Minibinder edits against an HNH endonuclease

The binder covers a surface in the C-terminal half of an HNH endonuclease: a long helix bearing aromatic and basic side chains, parts of neighboring helices and loops, and a short strand. Two binder helices lie against the helical region, and a strand near the binder's tail pairs with the target's strand. All structures and binding effects here are computed and would need to be confirmed by experiment.

Target sequence: MAVSKRLRYEILRRDNHTCRYCGATAPDVPLTVDHVVPVALGGADDPSNLVTACRDCNAGKTSSSPDAPVVADVAADALRWAAAMEEVARRRAVERTARRANHEAFQTNSWNRWTYGRERNHFELPADWRQSIDQFLDAGLELDDLDELVDVAMESQSRDPWKYFCGCCWRRISQLHADAQSLIRAELEAL

Starting binder: MIDFDDMDSDEYQEFFRDLYEMVISSNGADGFAIDPLFQELIDEFLESLQNDDDRGNYRKEDD

Folding the sequences together gives this model.
């Protein structure tokens, strides 16, 4: 049975026009969309059973030669690889979403609550501010810490509130490290 | 003397991150003290940013 033209197109785009078995790409080799489990063996026409393959890999897969166990092993490996890559992509997307939510919360709920001048301008954030926020959170600060330290920096009337805020964050991180050392020391003394 | 005023955001953040990583790497073997150098450099950084002007015109907006 023929896979629809729309479904073929979606599989090619999903696979980034790359053979899922060998990695060859569209300008260099012709690509097809084919069943991992053949239709003759009950394979479905759904995306989980469809793969982009170059001519050479497809010919090896669709051959009914005495090497059928080798073809089945390649197909099984392709399925394992595809599922693992899908899980990696899903985990990365979850992480990107969480980081974006933290950036938006910091900018909207903390940083942009402060203005200066009669026109109530927002303070500029440097190009790398999102990376800095990620570093502070990864070091153990929480959004509530960041909110408090924005207020400290703005209330200090520093000529550069962002730099001052960063310094305050590193000071708070240093304090967290000192607290952790105190807990370790107390635990060791109890032994 | 470190001239923090000439550093852009990438430079001072990398500087303090590298110092912090050095501090946490050194504490497991020899004891549980915070590196006084790290704390002194943070304090020097903050002091270099002191406003020499009058009252701030900074306002915090209500939600």

Residues 1 to 63 below are the binder's, and those numbered above 100 are the target's. Each mutant is built on, and compared with, the parent sequence, meaning the best design so far.

1. R59Y and K60E change the binder's strand. R59 pairs its backbone with target T115 and lies against R120, while K60 touches R113 and W114 and forms a salt bridge with D151. The pair is flagged for a possible affinity loss. Y59 keeps the pairing. E60 gains a salt bridge with R113 but sits near the acidic D151 and E155, a repulsion that may explain the result, though the edits are not separated here.

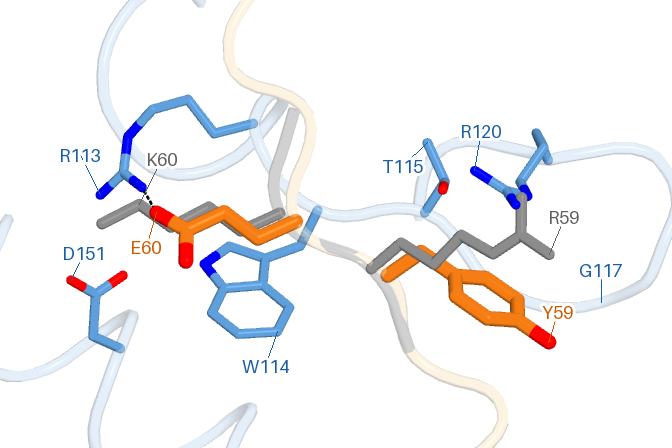
R59Y and K60E near target R113, T115, R120 and D151, with old side chains gray, new ones orange and target residues blue. The close-ups each come from a single predicted structure, whose polar contacts are dashed; the text follows the consensus of the predictions, so the two can differ.

2. A33T alters a second-helix residue with no steady target contact, and N51L replaces a loop residue that hydrogen-bonds to the backbone of target Q157. The predicted effect on binding is a reduction. T33 also stays clear of the target, and L51 rests on R159. Leucine's side chain cannot make the hydrogen bond, but either edit could be responsible.

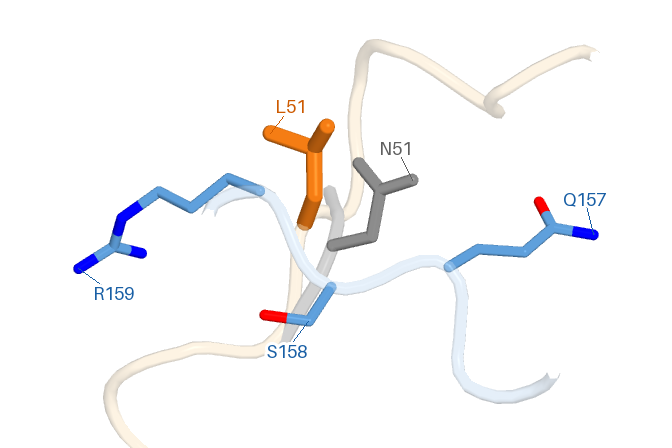
N51L beside target Q157, S158 and R159.

3. Q50E falls just after the second helix, where Q50 makes a backbone hydrogen bond to target R159. This mutant's predicted affinity probably rises above the parent's. E50 now lies against Y164, and binder S9 gains a hydrogen bond to W162, while N51 loses its bond to Q157. A negative charge plausibly suits the neighborhood of R159 and K163, although E50 forms no salt bridge. Q50E joins the parent sequence.

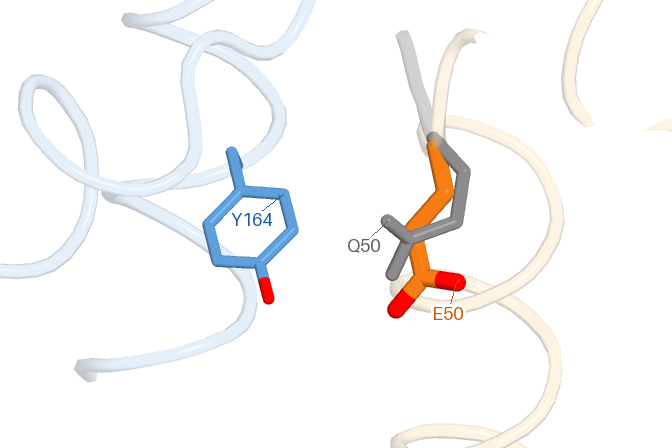
Q50E beside target Y164.

4. Y58K replaces a strand tyrosine that nestles among target W114, Y116, F123, M154, Q157 and P161 and hydrogen-bonds to the S158 backbone. Modeling suggests that the binder loses affinity. K58 makes only a backbone pairing with T115. A flexible, charged chain is probably a poor substitute for a ring in this largely hydrophobic pocket.

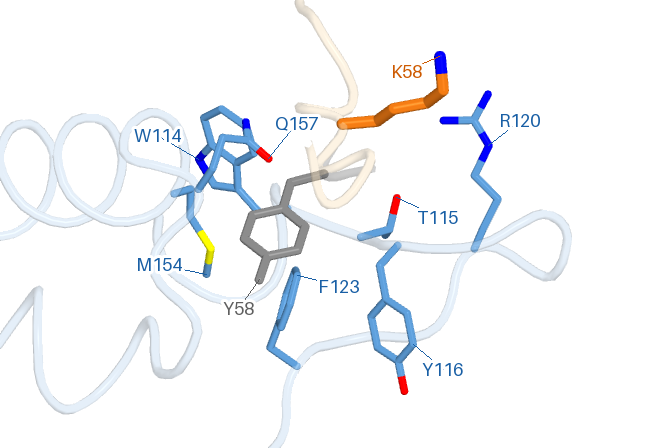
Y58K among target W114, Y116, F123 and M154.

5. F16Y adds a hydroxyl to a first-helix ring that rests on target W170. The edit is predicted to be strongly detrimental to binding. Y16 still touches W170, and binder Q13 loses its hydrogen bond to S132. The contacts hardly explain so large a drop; perhaps the hydroxyl lacks room or a partner.

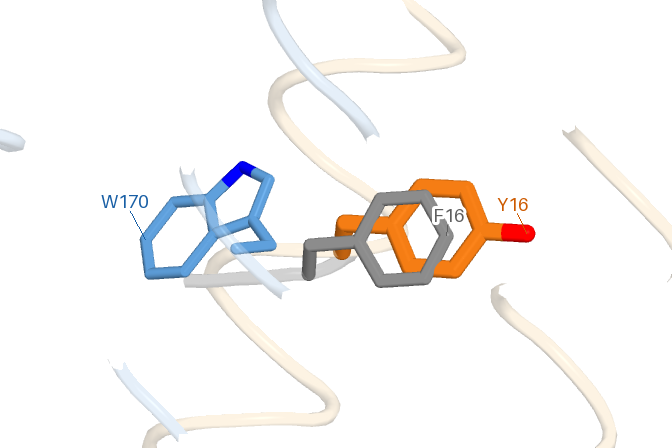
F16Y against target W170.

6. Y20M and E61N come together. Y20, in the first helix, contacts target A139, W170 and I173. E61, just past the strand, bonds to R113 through its backbone, hydrogen-bonds to T115 and forms a salt bridge with R120. Under these edits, predicted affinity goes down. M20 trades A139 for S174 and H177, while N61 loses T115 and keeps only a hydrogen bond with R120. Losing the ring at 20 may matter, but neither edit is isolated.

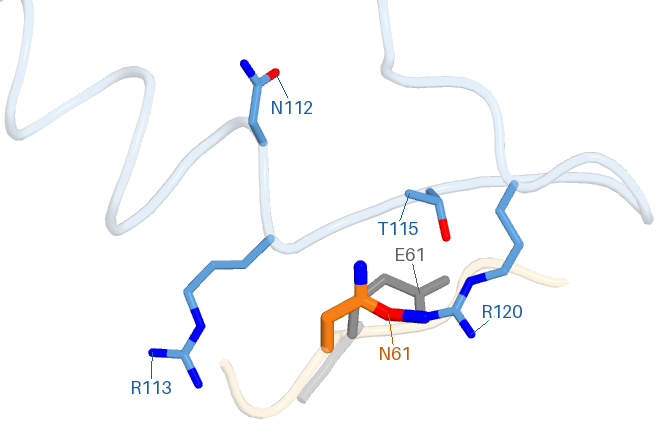
E61N near target R113, T115 and R120.

7. E61R reverses the charge of the same glutamate, the partner of target T115 and R120. It is flagged as possibly making no difference to affinity. R61 loses both partners, keeps the backbone bonds to R113 and adds a hydrogen bond to the N112 backbone. The salt bridge seems dispensable, which casts some suspicion on Y20M in the previous mutant.

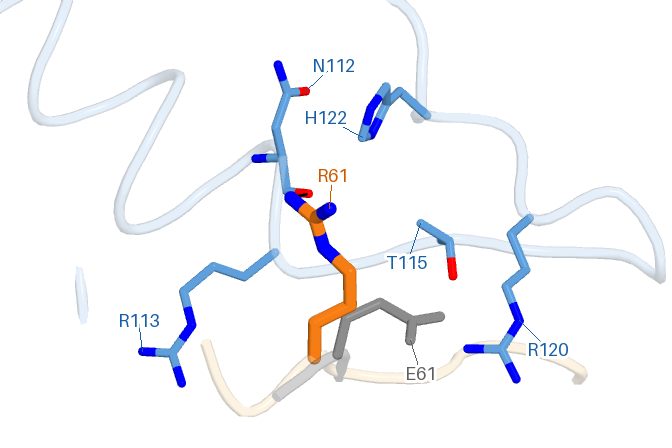
E61R near target N112, R113, T115 and R120.

8. F16L shrinks the ring that rests on target W170, and N27K replaces a loop residue that hydrogen-bonds to H177 and Q181. The computed effect on binding is a reduction. L16 touches C166 and W170, whereas K27 has no steady contact. The lost hydrogen bonds, a poorer fit at 16, or both could account for it.

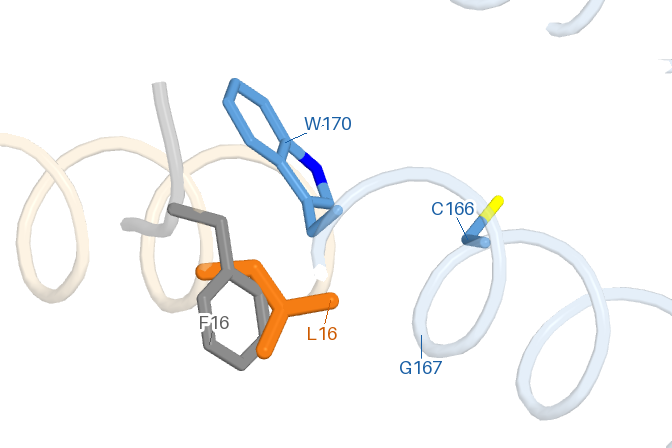
F16L near target C166, G167 and W170.

9. I42S replaces a second-helix residue lying on target W170 and R171, and K60Q neutralizes the lysine paired with D151. The mutant's modeled affinity probably sinks far below the parent's. S42 only grazes R171, and Q60 contacts R113 but loses W114 and D151. Hydrophobic cover and a salt bridge vanish together, so their shares of the drop are unknown.

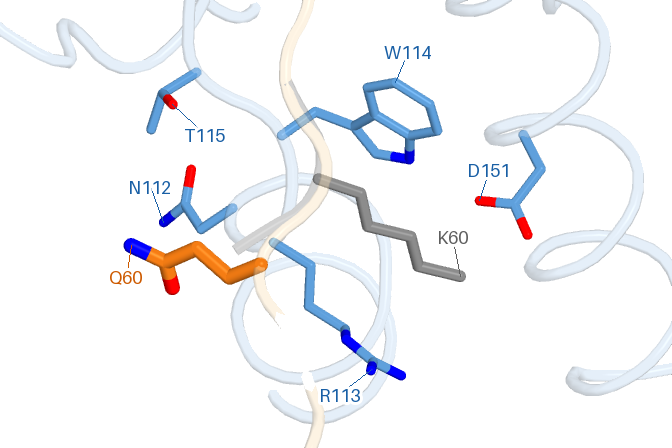
K60Q near target R113, W114 and D151.

10. Q13F and F38S edit one helix each. Q13 hydrogen-bonds to target S132 and W170 and touches C166, while F38 sits on S174. Modeling suggests that the binder loses a great deal of affinity. F13 lies against K163, C166 and W170 without those hydrogen bonds, and S38 scarcely reaches S174. Lost polar anchoring and lost bulk are both plausible causes, and new salt bridges elsewhere do not compensate.

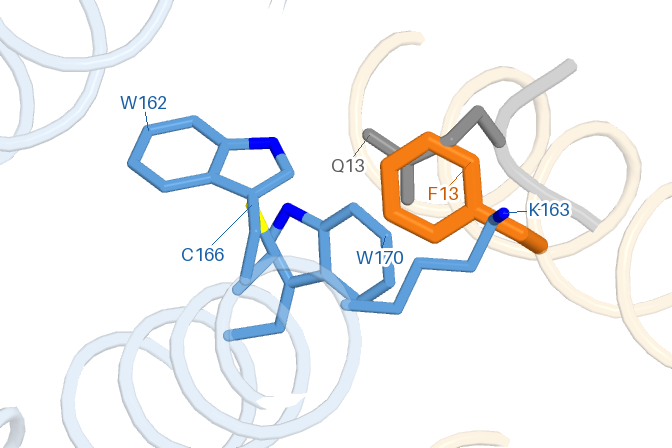
Q13F near target W162, K163, C166 and W170, with the old binder laid onto the new pose.

11. Y58S returns to the tyrosine in the pocket lined by target W114, Y116, F123 and M154. The edit is predicted to be detrimental to binding. S58 touches only F123. With both a long charged residue and a small polar one falling short, the pocket appears to need the ring's broad surface.

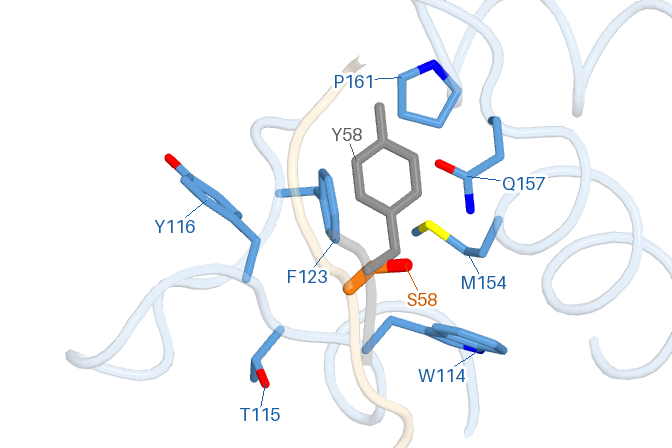
Y58S among target W114, Y116, F123 and M154.

12. Y12Q replaces a first-helix tyrosine that hydrogen-bonds to target W162 and lies on K163 and C166. Under Y12Q, expected affinity goes down. Q12 retains only K163, and binder F4 and M7 lose their backbone hydrogen bonds to that lysine. The tyrosine may help seat the binder's N-terminal end.

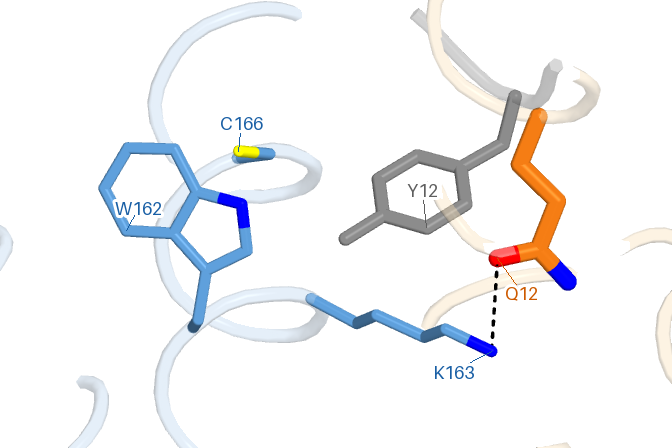
Y12Q near target W162, K163 and C166.

13. V23N changes a valine late in the first helix that contacts target H177. It is flagged for a possible large affinity loss. N23 makes only glancing contact with H177. One weakened contact seems too little to explain this, so asparagine may also unsettle the helix or its hydrophobic packing.

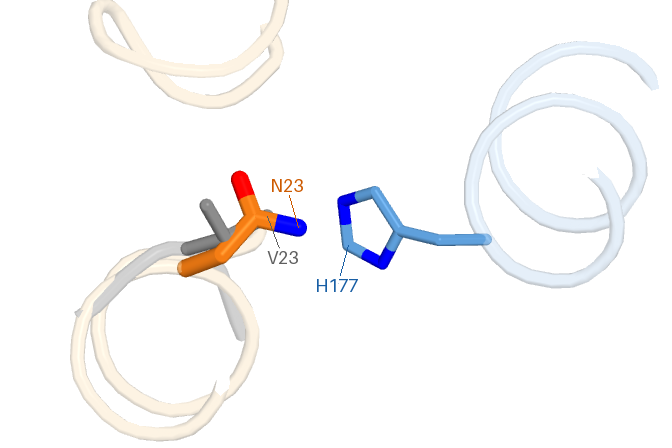
V23N beside target H177.

14. K60E appears alone, replacing the lysine that touches target R113 and W114 and pairs with D151. The predicted effect on binding is a reduction. E60 contacts only R113, and binder Y58 also loses W114. Every substitution tried at 60 gives up the D151 salt bridge, suggesting that a positive charge is useful here despite the nearby R113.

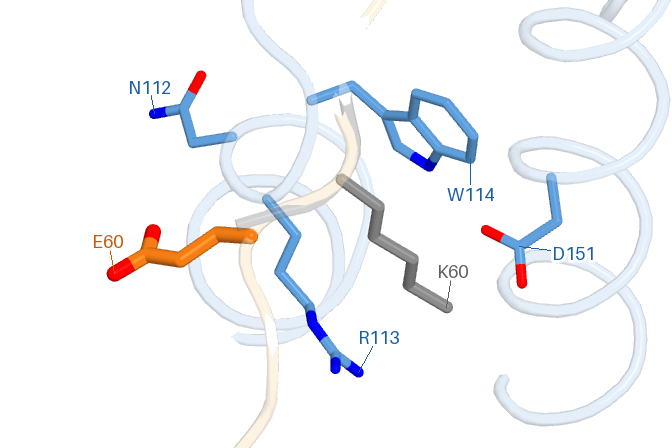
K60E near target R113, W114 and D151.

15. Y12W enlarges the ring that lies on target K163 and C166 and hydrogen-bonds to W162. This mutant's computed affinity probably falls below the parent's. W12 touches all three but makes no hydrogen bond, and the F4 and M7 bonds to K163 disappear, as with Y12Q. Tyrosine's particular shape or hydroxyl seems to count for more than aromatic bulk.

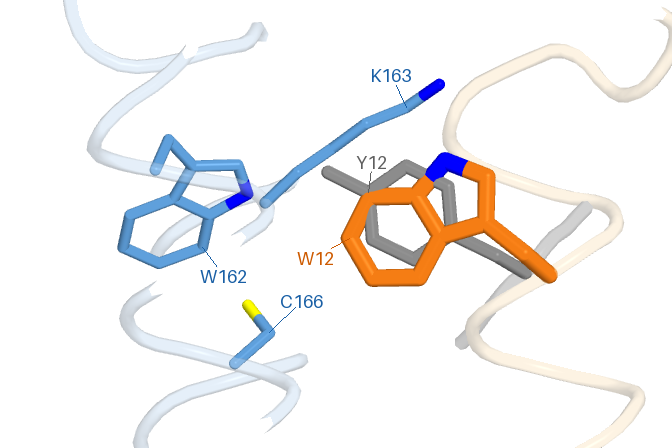
Y12W near target W162, K163 and C166.

16. Y20W enlarges the ring that contacts target A139, W170 and I173. Modeling suggests that the binder retains its affinity. W20 leaves A139 and reaches S174 and H177, the same contacts M20 made. The site apparently accepts either large aromatic residue. With no predicted gain, the parent sequence keeps Y20.

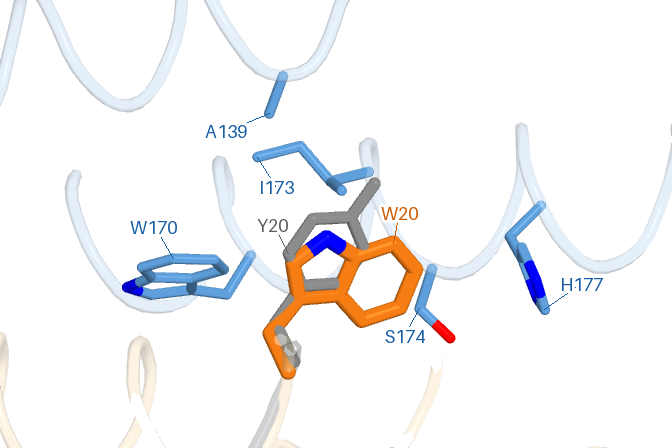
Y20W among target A139, W170, I173, S174 and H177.

17. D54S changes a residue with no steady target contact, in the loop before the binder's strand. The edit is likely neutral for predicted binding. S54 just brushes Q157, so this position probably contributes little either way. The parent sequence keeps D54.

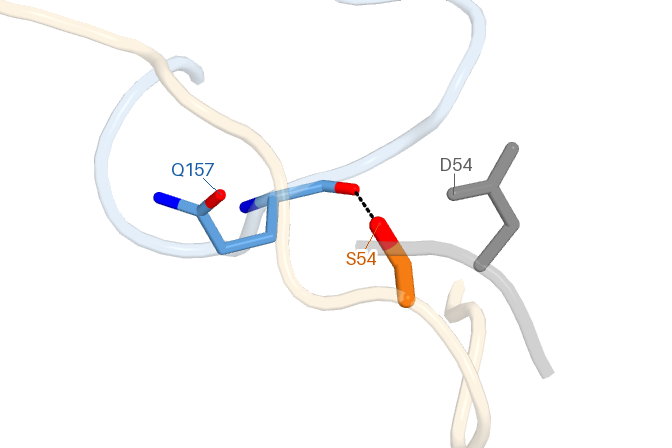
D54S near target Q157.

18. I24L and L49V are conservative swaps. I24, in the first helix, touches target H177, and L49, at the end of the second, lies on K163 and Y164. Under this pair, predicted affinity goes up. L24 makes only faint contact with H177, while V49 keeps both partners and adds a backbone hydrogen bond to S158, which leucine also made in the starting design. The smaller valine may let the helix end settle closer, but neither edit can be credited alone. Both are carried forward.

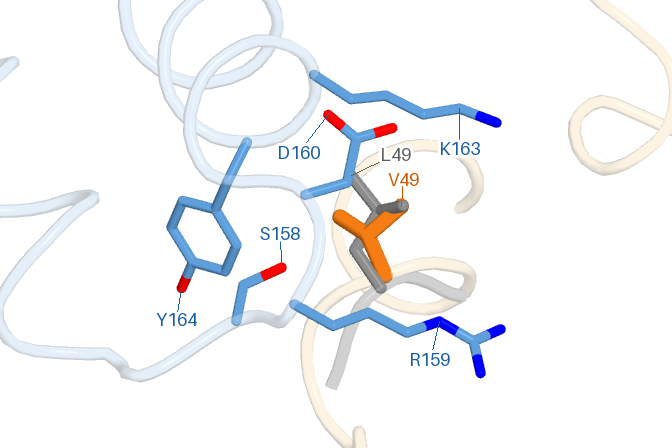
L49V near target S158, K163 and Y164.

The best design carries I24L, L49V and Q50E. It is predicted to bind better than the starting binder, and its interface is modeled with confidence.

Final binder: MIDFDDMDSDEYQEFFRDLYEMVLSSNGADGFAIDPLFQELIDEFLESVENDDDRGNYRKEDD

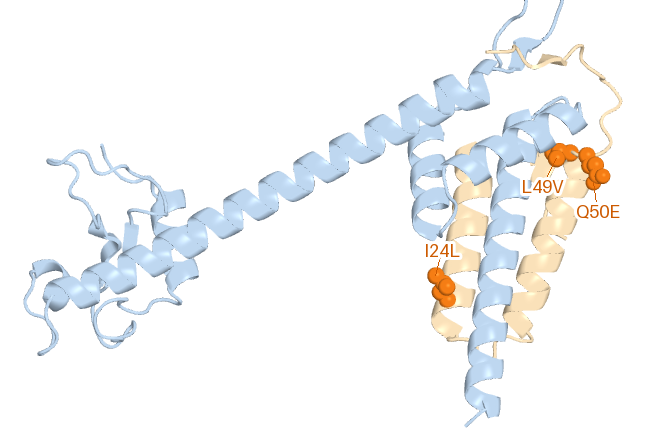
The final complex, with the target pale blue, the binder pale orange and side chains that differ from the start as orange spheres.

On the target's long helix, the predictions favor phenylalanine at binder position 16 against W170, tyrosine at 12 beside K163 and C166, tyrosine or tryptophan at 20 over I173, and valine at 23 against H177. They also favor keeping the hydrogen-bonding Q13 and the hydrophobic F38 and I42, although these were changed only in paired edits. Near target Y164, they favor glutamate at 50 and valine at 49, the latter tested only together with leucine at 24.

Along the strand, the predictions favor tyrosine at 58 to fill the pocket by target W114 and F123, and lysine at 60 to meet D151. Positions 54 and 61 tolerate serine and arginine, respectively. The changes to avoid are polar or charged replacements for V23 and Y58, an added hydroxyl at 16, glutamine or tryptophan at 12, and an acid at 60.